SpoIIID is a DNA-binding regulator of sporulation in Bacillota. The site considered here is a mostly helical surface that mixes charged and hydrophobic side chains.

Target sequence: MNEVIWKRAIEIGEYIRDTHSTVREAARIFGVSKSTVHKDVTERLPKIRPQLAKLVREILDVNKAERHIRGGEATRRKYQKAT

Starting nanobody: EVQLVESGGGLVQPGGSLTLSCAASGFISSTNPMAWYRQAPGKKRELVAGIVSTIATKYMDSVKGRFTISRDNAKNSVYLQMNSLRAEDTAVYYCATAREPIRPGPFEEENLDLWGQGTLVTVSS

Predicted structure:
């Protein structure tokens, strides 16, 4: 296991914890692909920092849910979106 | 309250090296951005290098391969190793940070709300 990859997973995890950033945003900051970020925080991070990984997973789930809500509104909406 | 203090500036010959240091007087989270900017007389202040955590780095094109930004979170410090210095690197160098984590644009000048006093680097033959 490459220590550089584990350090990257921890630093990405901490960044998402502190900023609530999306996978796409974190990928841009860290100069890696979205799939690399996702793998780092969903597969690698739990093995070394399980509590951090849990917090990050909760943030990513919220970010995903917010994206889903916006997509659903674009498809059909008859109720006003709160500003 | 947190203050940033730069050190390590001075007079150096072309091709020489300097290491700039920036020490924070209080805690700054590793996820807060730290950046080096520089301003030569009569020029706009420009980003030289930035870092988030220890591995997320950005460099202006003219310094890539010559300058290395690094960060020691235990010492609340950020460093700029400057090698192969040129006359055009002559400037006052500023350390800057945002006290809150910033997304997007962590290194944009308008997002960095805490600045040091600057340290002069003169590259002269």
């Amino acid at each position: 296991m490459n220590e550089v990859i584990w350090k990257r997973a921890i630093e990405i995890g901490e960044y998402i914890r502190d900023t609530h950033s999306t996978v796409r945003e974190a990928a841009r900051i860290f100069g890696v692909s979205k799939s690399t970020v996702h793998k780092d925080v969903t597969e690698r991070l739990p093995k070394i920092r399980p509590q951090l990984a849990k917090l990050v997973r909760e943030i990513l789930d919220v970010n995903k849910a917010e994206r889903h809500i916006r997509g659903g509104e674009a498809t059909r909406r008859k109720y006003q979106k709160a500003t | 309250e947190v203050q940033l203090v730069e050190s390590g500036g001075g007079l150096v010959q072309p091709g020489g090296s300097l290491t700039l240091s920036c020490a924070a007087s209080g805690f700054i989270s590793s996820t807060n951005p730290m950046a080096w900017y520089r301003q030569a007389p009569g020029k706009k202040r420009e980003l030289v290098a930035g870092i988030v955590s220890t591995i997320a780095t950005k460099y202006m094109d003219s310094v890539k391969g010559r300058f290395t930004i690094s960060r020691d979170n235990a010492k609340n410090s950020v460093y700029l190793q400057m090698n192969s210095l040129r006359a055009e690197d002559t400037a006052v160098y500023y350390c800057a940070t945002a006290r809150e984590p910033i997304r997007p644009g962590p290194f944009e000048e308008e997002n960095l709300d805490l600045w040091g006093q600057g340290t002069l680097v003169t590259v002269s033959s």

Residues are numbered sequentially along each chain, not by an antibody scheme. Every structure, gain, loss and tie below is computed rather than measured. Each design swaps residues in the reference, meaning the best nanobody so far, and is compared with it.

## Design 1

In the binder's CDR2, Ser53 rests against target Glu11. Ile55 contacts target Arg8, Glu11 and Phe30, and its backbone hydrogen-bonds to Glu11. What affinity change is expected with histidine in place of Ser53 and tyrosine in place of Ile55?

Prediction: A large decrease. No reliable bound arrangement emerges. Two rings may crowd this closely fitted loop.

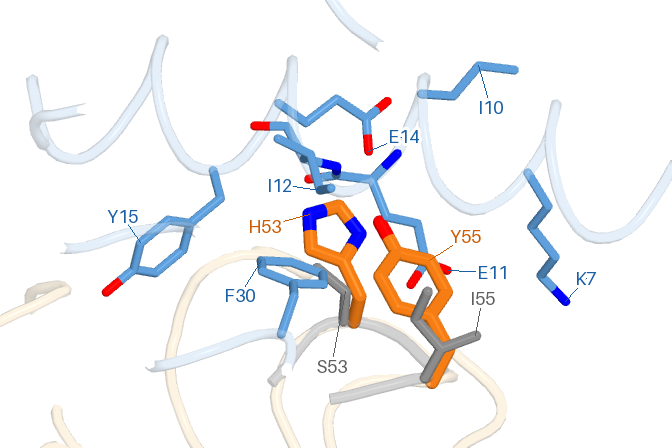
His53 and Tyr55 overlaid on the reference pose near target Glu11 and Phe30, with old side chains gray, new ones orange and target residues blue. Throughout, dashed lines are the polar contacts of just the one model drawn; the discussion ignores those that don't recur across predictions.

## Design 2

Thr31 in CDR1 touches target Glu14 and Tyr15 and hydrogen-bonds to Asp18. Arg103 in CDR3 lies against target Thr19 and Ser21 and forms a salt bridge with Glu25. Do methionine in place of Thr31 and leucine in place of Arg103 make a better or a worse binder?

Prediction: A far worse binder. Its placement becomes uncertain, plausibly because neither hydrophobic side chain can supply the polar link it replaces.

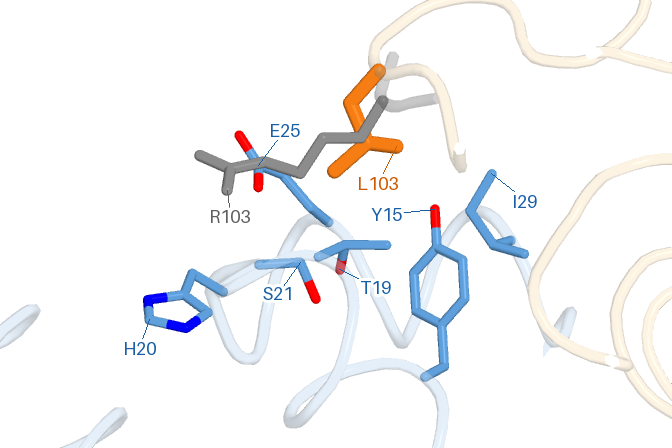
Leucine in place of Arg103, overlaid near target Thr19, Ser21 and Glu25.

## Design 3

Thr54 in CDR2 hydrogen-bonds to target Lys7 and Glu11, while Arg103 pairs with target Glu25. Would tryptophan in place of Thr54 and tyrosine in place of Arg103 mature affinity?

Prediction: No, they erode it severely. The modelled complex is unreliable. Losing both a small hydroxyl group and a positive charge probably costs more than the rings return.

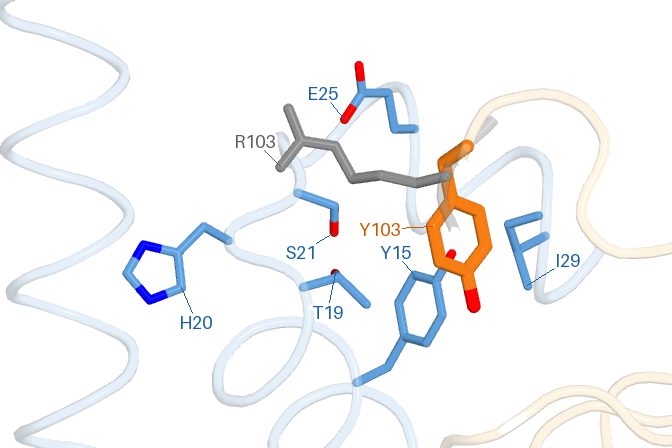
Tyrosine in place of Arg103, overlaid near target Thr19 and Glu25.

## Design 4

Ser53 and Thr54 both meet target Glu11, and Thr54 also bonds to target Lys7. How should affinity change with arginine in place of Ser53 and asparagine in place of Thr54?

Prediction: It falls steeply. No dependable pose remains. Arginine complements glutamate in charge, but there may be no room for it here.

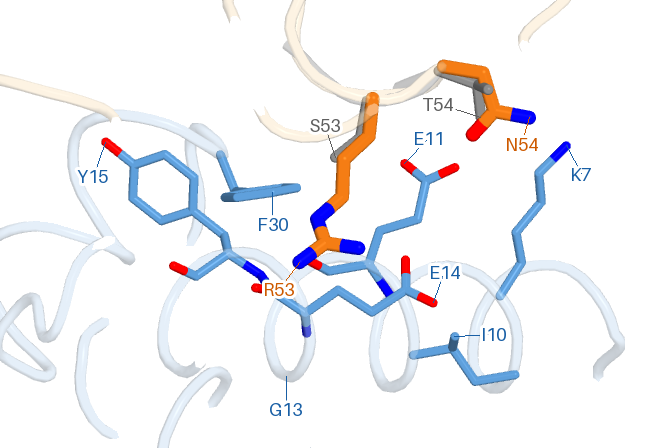
Arg53 and Asn54 overlaid near target Lys7, Glu11 and Glu14.

## Design 5

Thr54 and Ile55 hold target Glu11 between them, with Ile55 also covering target Phe30. Is the binder better or worse with arginine in place of Thr54 and asparagine in place of Ile55?

Prediction: Much worse. New contacts cannot be assigned confidently. Arginine may be repelled by target Lys7, and asparagine is a poor partner for a phenyl ring.

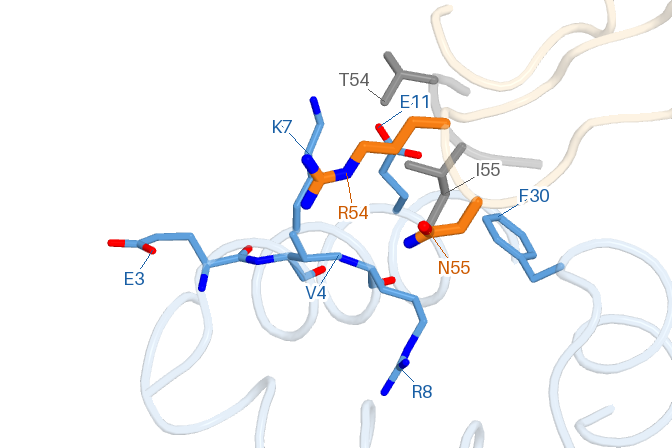
Arg54 and Asn55 overlaid near target Lys7, Arg8, Glu11 and Phe30.

## Design 6

Thr54 bonds to target Lys7 and Glu11, and nearby Ala56 nestles against target Ile29 and Phe30. Would arginine in place of Thr54 and glycine in place of Ala56 count as affinity-maturing?

Prediction: No, affinity erodes. The pose is uncertain. Glycine removes a packing methyl group, which may compound the loss of threonine's hydroxyl.

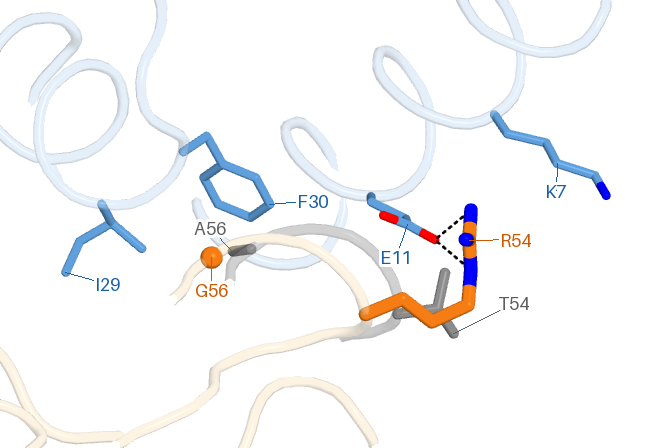
Arg54 and Gly56 with target Lys7, Glu11, Ile29 and Phe30.

## Design 7

Val52 in CDR2 sits against target Tyr15 and Ile29. What is the expected effect of isoleucine in place of Val52?

Prediction: A large drop in affinity. The binder no longer docks convincingly, suggesting that the loop, as it stands, cannot accommodate even one extra carbon.

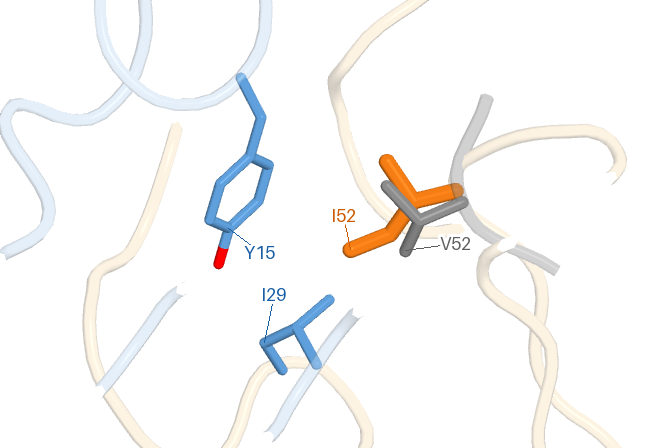
Isoleucine in place of Val52, with target Tyr15 and Ile29.

## Design 8

Ser53 leans on target Glu11. Does glycine in place of Ser53 give a better or a worse binder?

Prediction: A better binder, which becomes the reference. Gly53 only grazes Glu11, so added contact is not the explanation. Glycine's small size and backbone freedom may let its neighbours settle more comfortably.

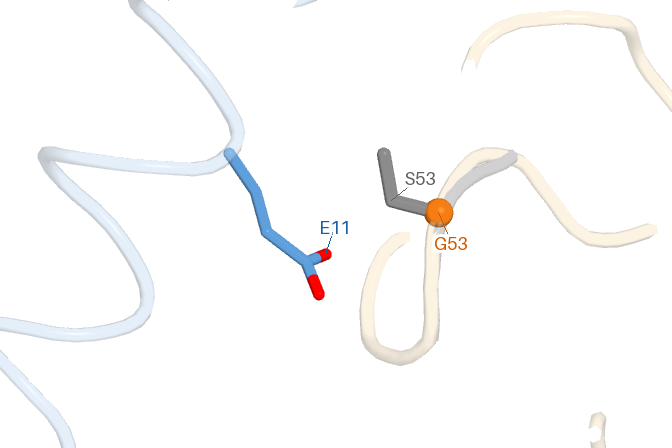
Glycine in place of Ser53 beside target Glu11, with the old binder overlaid on the new pose.

## Design 9

Ser30 in CDR1 just brushes target Glu14. Would asparagine in place of Ser30 mature affinity?

Prediction: No, affinity stays about flat, and the swap is not kept. Asn30 skims target Glu11 and Glu14, probably too lightly to matter.

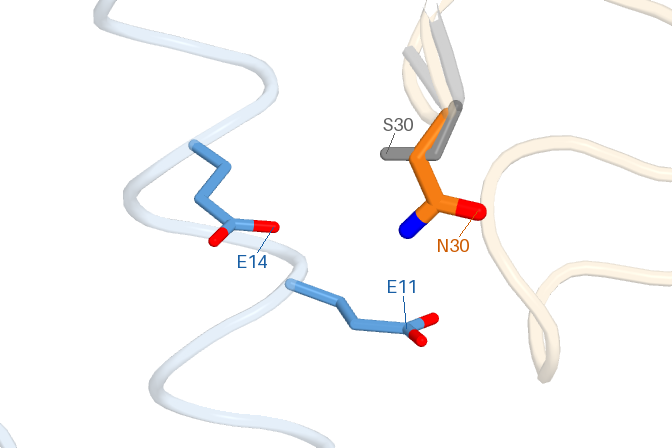
Asparagine in place of Ser30, near target Glu11 and Glu14.

## Design 10

Asn32 in CDR1 has no lasting target contact, whereas Val52 meets target Tyr15 and Ile29. What affinity change is expected with alanine in place of Asn32 and isoleucine in place of Val52?

Prediction: An increase, and both swaps join the reference. Ile52 packs against Tyr15 but no longer Ile29, and Arg103 gains a hydrogen bond to the backbone of target Thr19. Isoleucine fares badly in design 7, so context seems decisive: Gly53, Ala32 or both may make room for it.

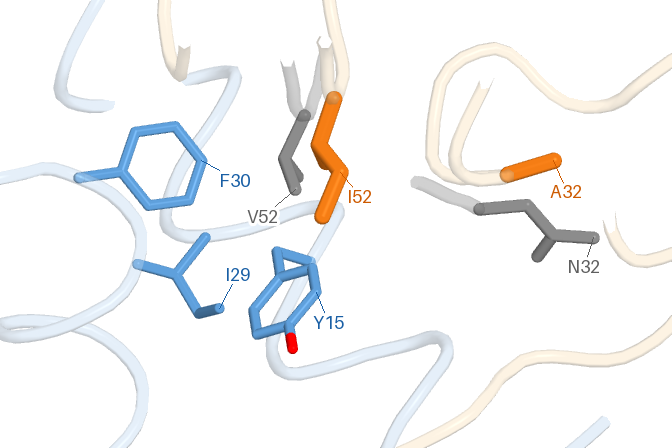
Ile52 and Ala32 with target Tyr15, Ile29 and Phe30.

## Design 11

Neither Gly105 nor Asp113, both in CDR3, steadily touches the target. Do arginine in place of Gly105 and glutamate in place of Asp113 help or hurt binding?

Prediction: They help, and both carry forward. Neither new side chain makes steady contact either. The backbone of Pro104 gains a hydrogen bond to target Arg28, while Thr31 leaves target Tyr15 and Arg103 loses its bonds to the target backbone at Thr19 and His20. These mixed changes do not clearly explain the gain.

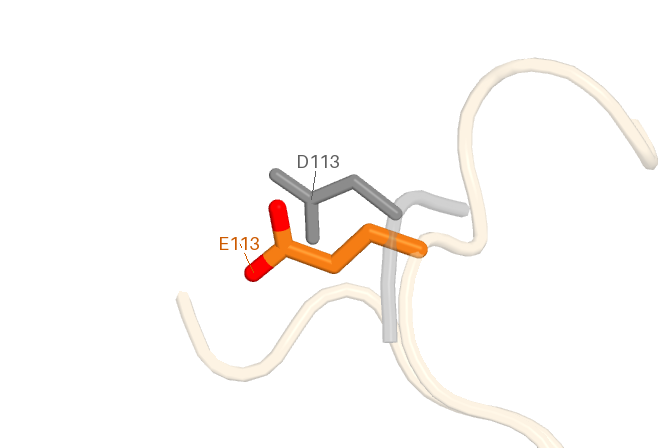
Glutamate in place of Asp113, with no target residue near enough to draw.

## Design 12

Thr31 now contacts target Glu14 and Asp18, and Arg103 still bridges to target Glu25. Would serine in place of Thr31 and tryptophan in place of Arg103 be affinity-maturing?

Prediction: No, they erode affinity sharply. Ser31 keeps the Asp18 hydrogen bond and touches target Tyr15. Trp103 spreads over target Thr19, Ser21, Glu25 and Arg76 and bonds to the Thr19 backbone. That broad contact probably cannot replace the salt bridge, though serine may share the blame.

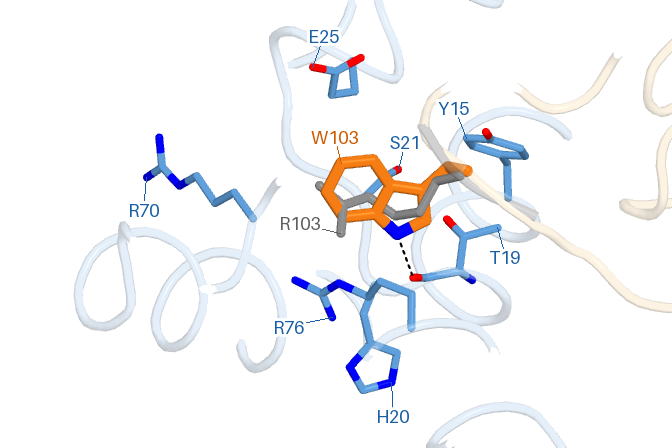
Trp103 near target Thr19, Glu25 and Arg76, with the old binder overlaid.

## Design 13

Thr31 lies against target Glu14 and Asp18, hydrogen-bonding to the latter. How should affinity respond to asparagine in place of Thr31?

Prediction: It decreases. Asn31 bonds to Asp18 and the Glu14 backbone, and the binder's Ile102 backbone gains a bond to target Tyr15. Threonine's packing disappears, however, suggesting that its snug shape outweighs extra hydrogen bonds.

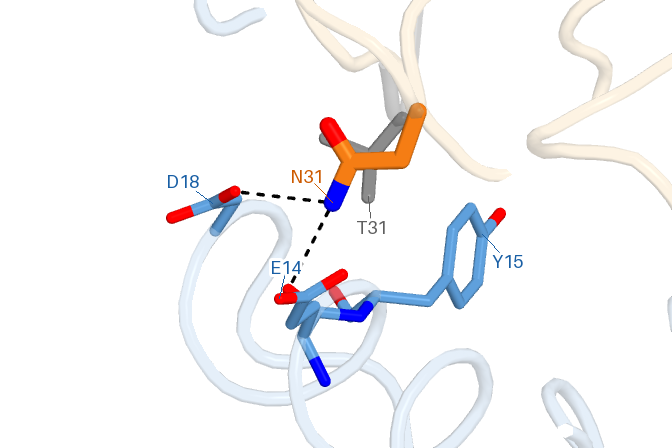
Asn31 near target Glu14, Tyr15 and Asp18, with the old binder overlaid.

## Design 14

Ile55 contacts target Arg8, Glu11 and Phe30, and Ala56 contacts target Ile29 and Phe30. Do asparagine in place of Ile55 and isoleucine in place of Ala56 make a better or a worse binder?

Prediction: A much worse one. There is no trustworthy pose. Position 55 may lose hydrophobic contact while position 56 becomes overfilled.

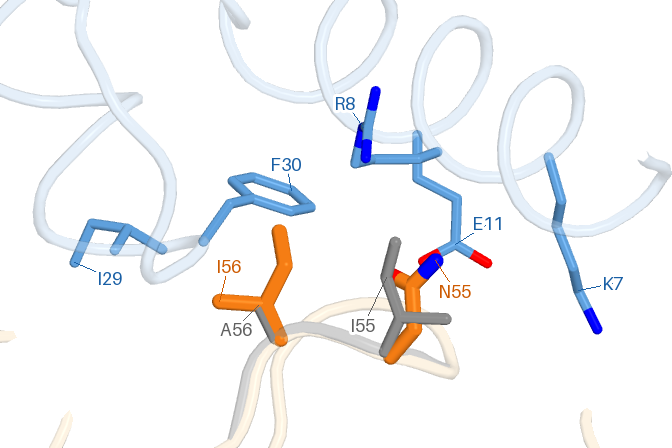
Asn55 and Ile56 overlaid on the reference pose near target Glu11, Ile29 and Phe30.

## Design 15

In CDR3, Pro101 rests on target Asp18, and Arg103 engages target Thr19, Ser21 and Glu25. Would leucine in place of Pro101 and threonine in place of Arg103 mature affinity?

Prediction: No, affinity erodes greatly. The binder shifts: Leu101 bonds backbone to backbone with target Arg77, and Thr103 only brushes target Tyr15 and Ala74. Binder Phe27, Ser29 and Thr31 pick up target Lys81, Tyr79 and Tyr15, respectively. Losing proline's rigidity and the salt bridge may unmoor the loop.

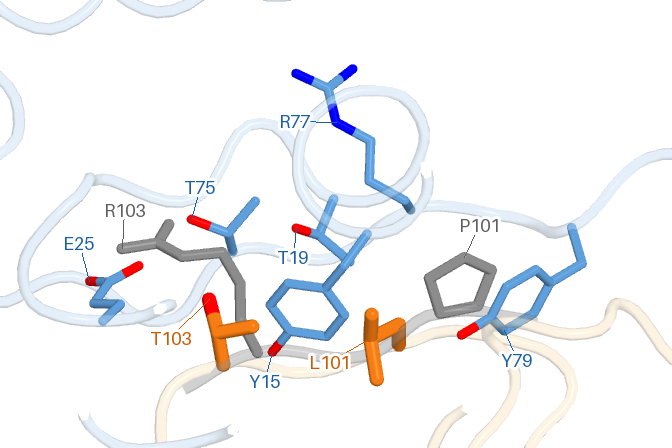
Leu101 and Thr103 with target Tyr15, Glu25 and Arg77, and the old binder overlaid.

## Design 16

Ala32 has no steady target contact, while the Pro104 backbone bonds to target Arg28. What affinity change is expected with asparagine in place of Ala32 and threonine in place of Pro104?

Prediction: None to speak of, so the reference stands. Neither new residue holds the target. The backbones of Ile102 and Arg103 gain bonds to target Tyr15, perhaps offsetting the lost Arg28 bond, and Arg103 trades packing on target Thr19 for Glu25. The tie suggests that Ile52 does not depend on Ala32.

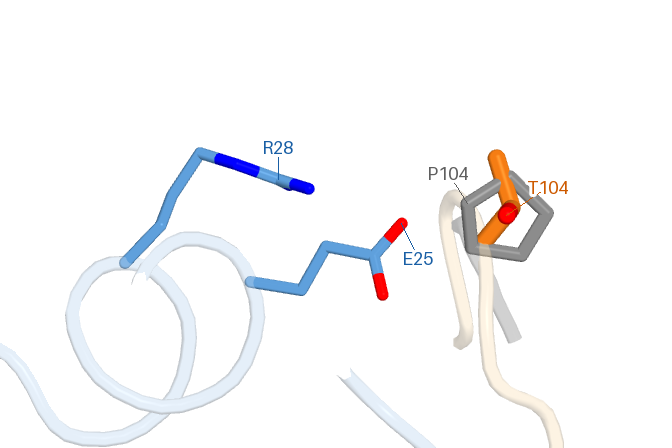
Threonine in place of Pro104, near target Glu25 and Arg28.

## Design 17

Ile52 presses on target Tyr15, and Arg103 reaches across target Thr19 and Ser21 to Glu25. Is the binder better or worse with leucine in place of Ile52 and lysine in place of Arg103?

Prediction: Far worse. No credible docking remains. Hydrophobicity and charge are preserved, so shape probably matters, whether isoleucine's branching, arginine's flat guanidinium group or both.

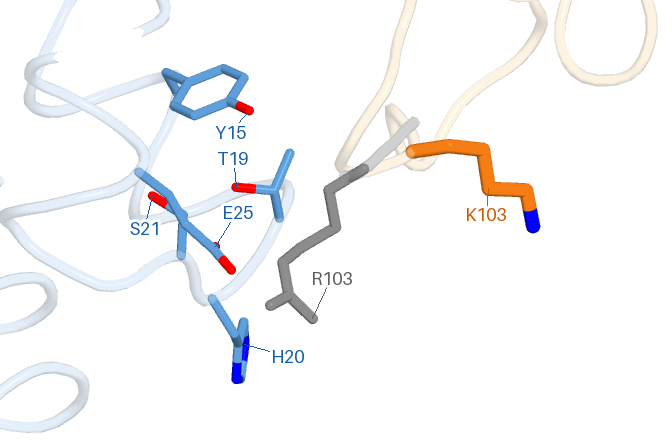
Lysine in place of Arg103, near target Thr19, Ser21 and Glu25.

## What this target wants

The best overall is design 11, predicted to bind far better than the starting nanobody. It carries Ala32, Ile52, Gly53, Arg105 and Glu113.

Final sequence: EVQLVESGGGLVQPGGSLTLSCAASGFISSTAPMAWYRQAPGKKRELVAGIIGTIATKYMDSVKGRFTISRDNAKNSVYLQMNSLRAEDTAVYYCATAREPIRPRPFEEENLELWGQGTLVTVSS

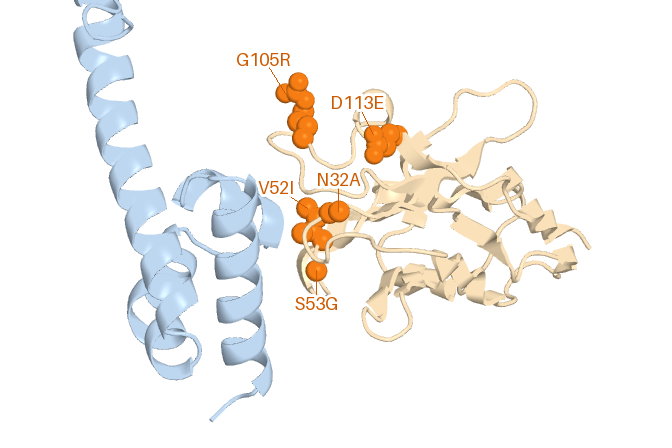
The final complex, with the target pale blue, the binder pale orange and side chains that differ from the start as orange spheres.

The predictions favor a compact CDR2: glycine at 53, Thr54 bonding to target Lys7 and Glu11, and Ile55 and a small Ala56 covering the target's hydrophobic patch at Ile29 and Phe30. Isoleucine at 52 suits target Tyr15, but succeeds only in designs that also have Gly53.

Elsewhere they favor Thr31, which both packs and hydrogen-bonds at target Asp18, and Arg103 paired with target Glu25. Binder prolines 101, 104 and 106 add contacts with target Asp18, Arg28 and Ile29, respectively. Every design that replaces Arg103 fares far worse, although each includes a second swap.

They disfavor bulky replacements at positions 53 to 56, a polar residue at 55, and trading close packing or the salt bridge for a longer list of contacts.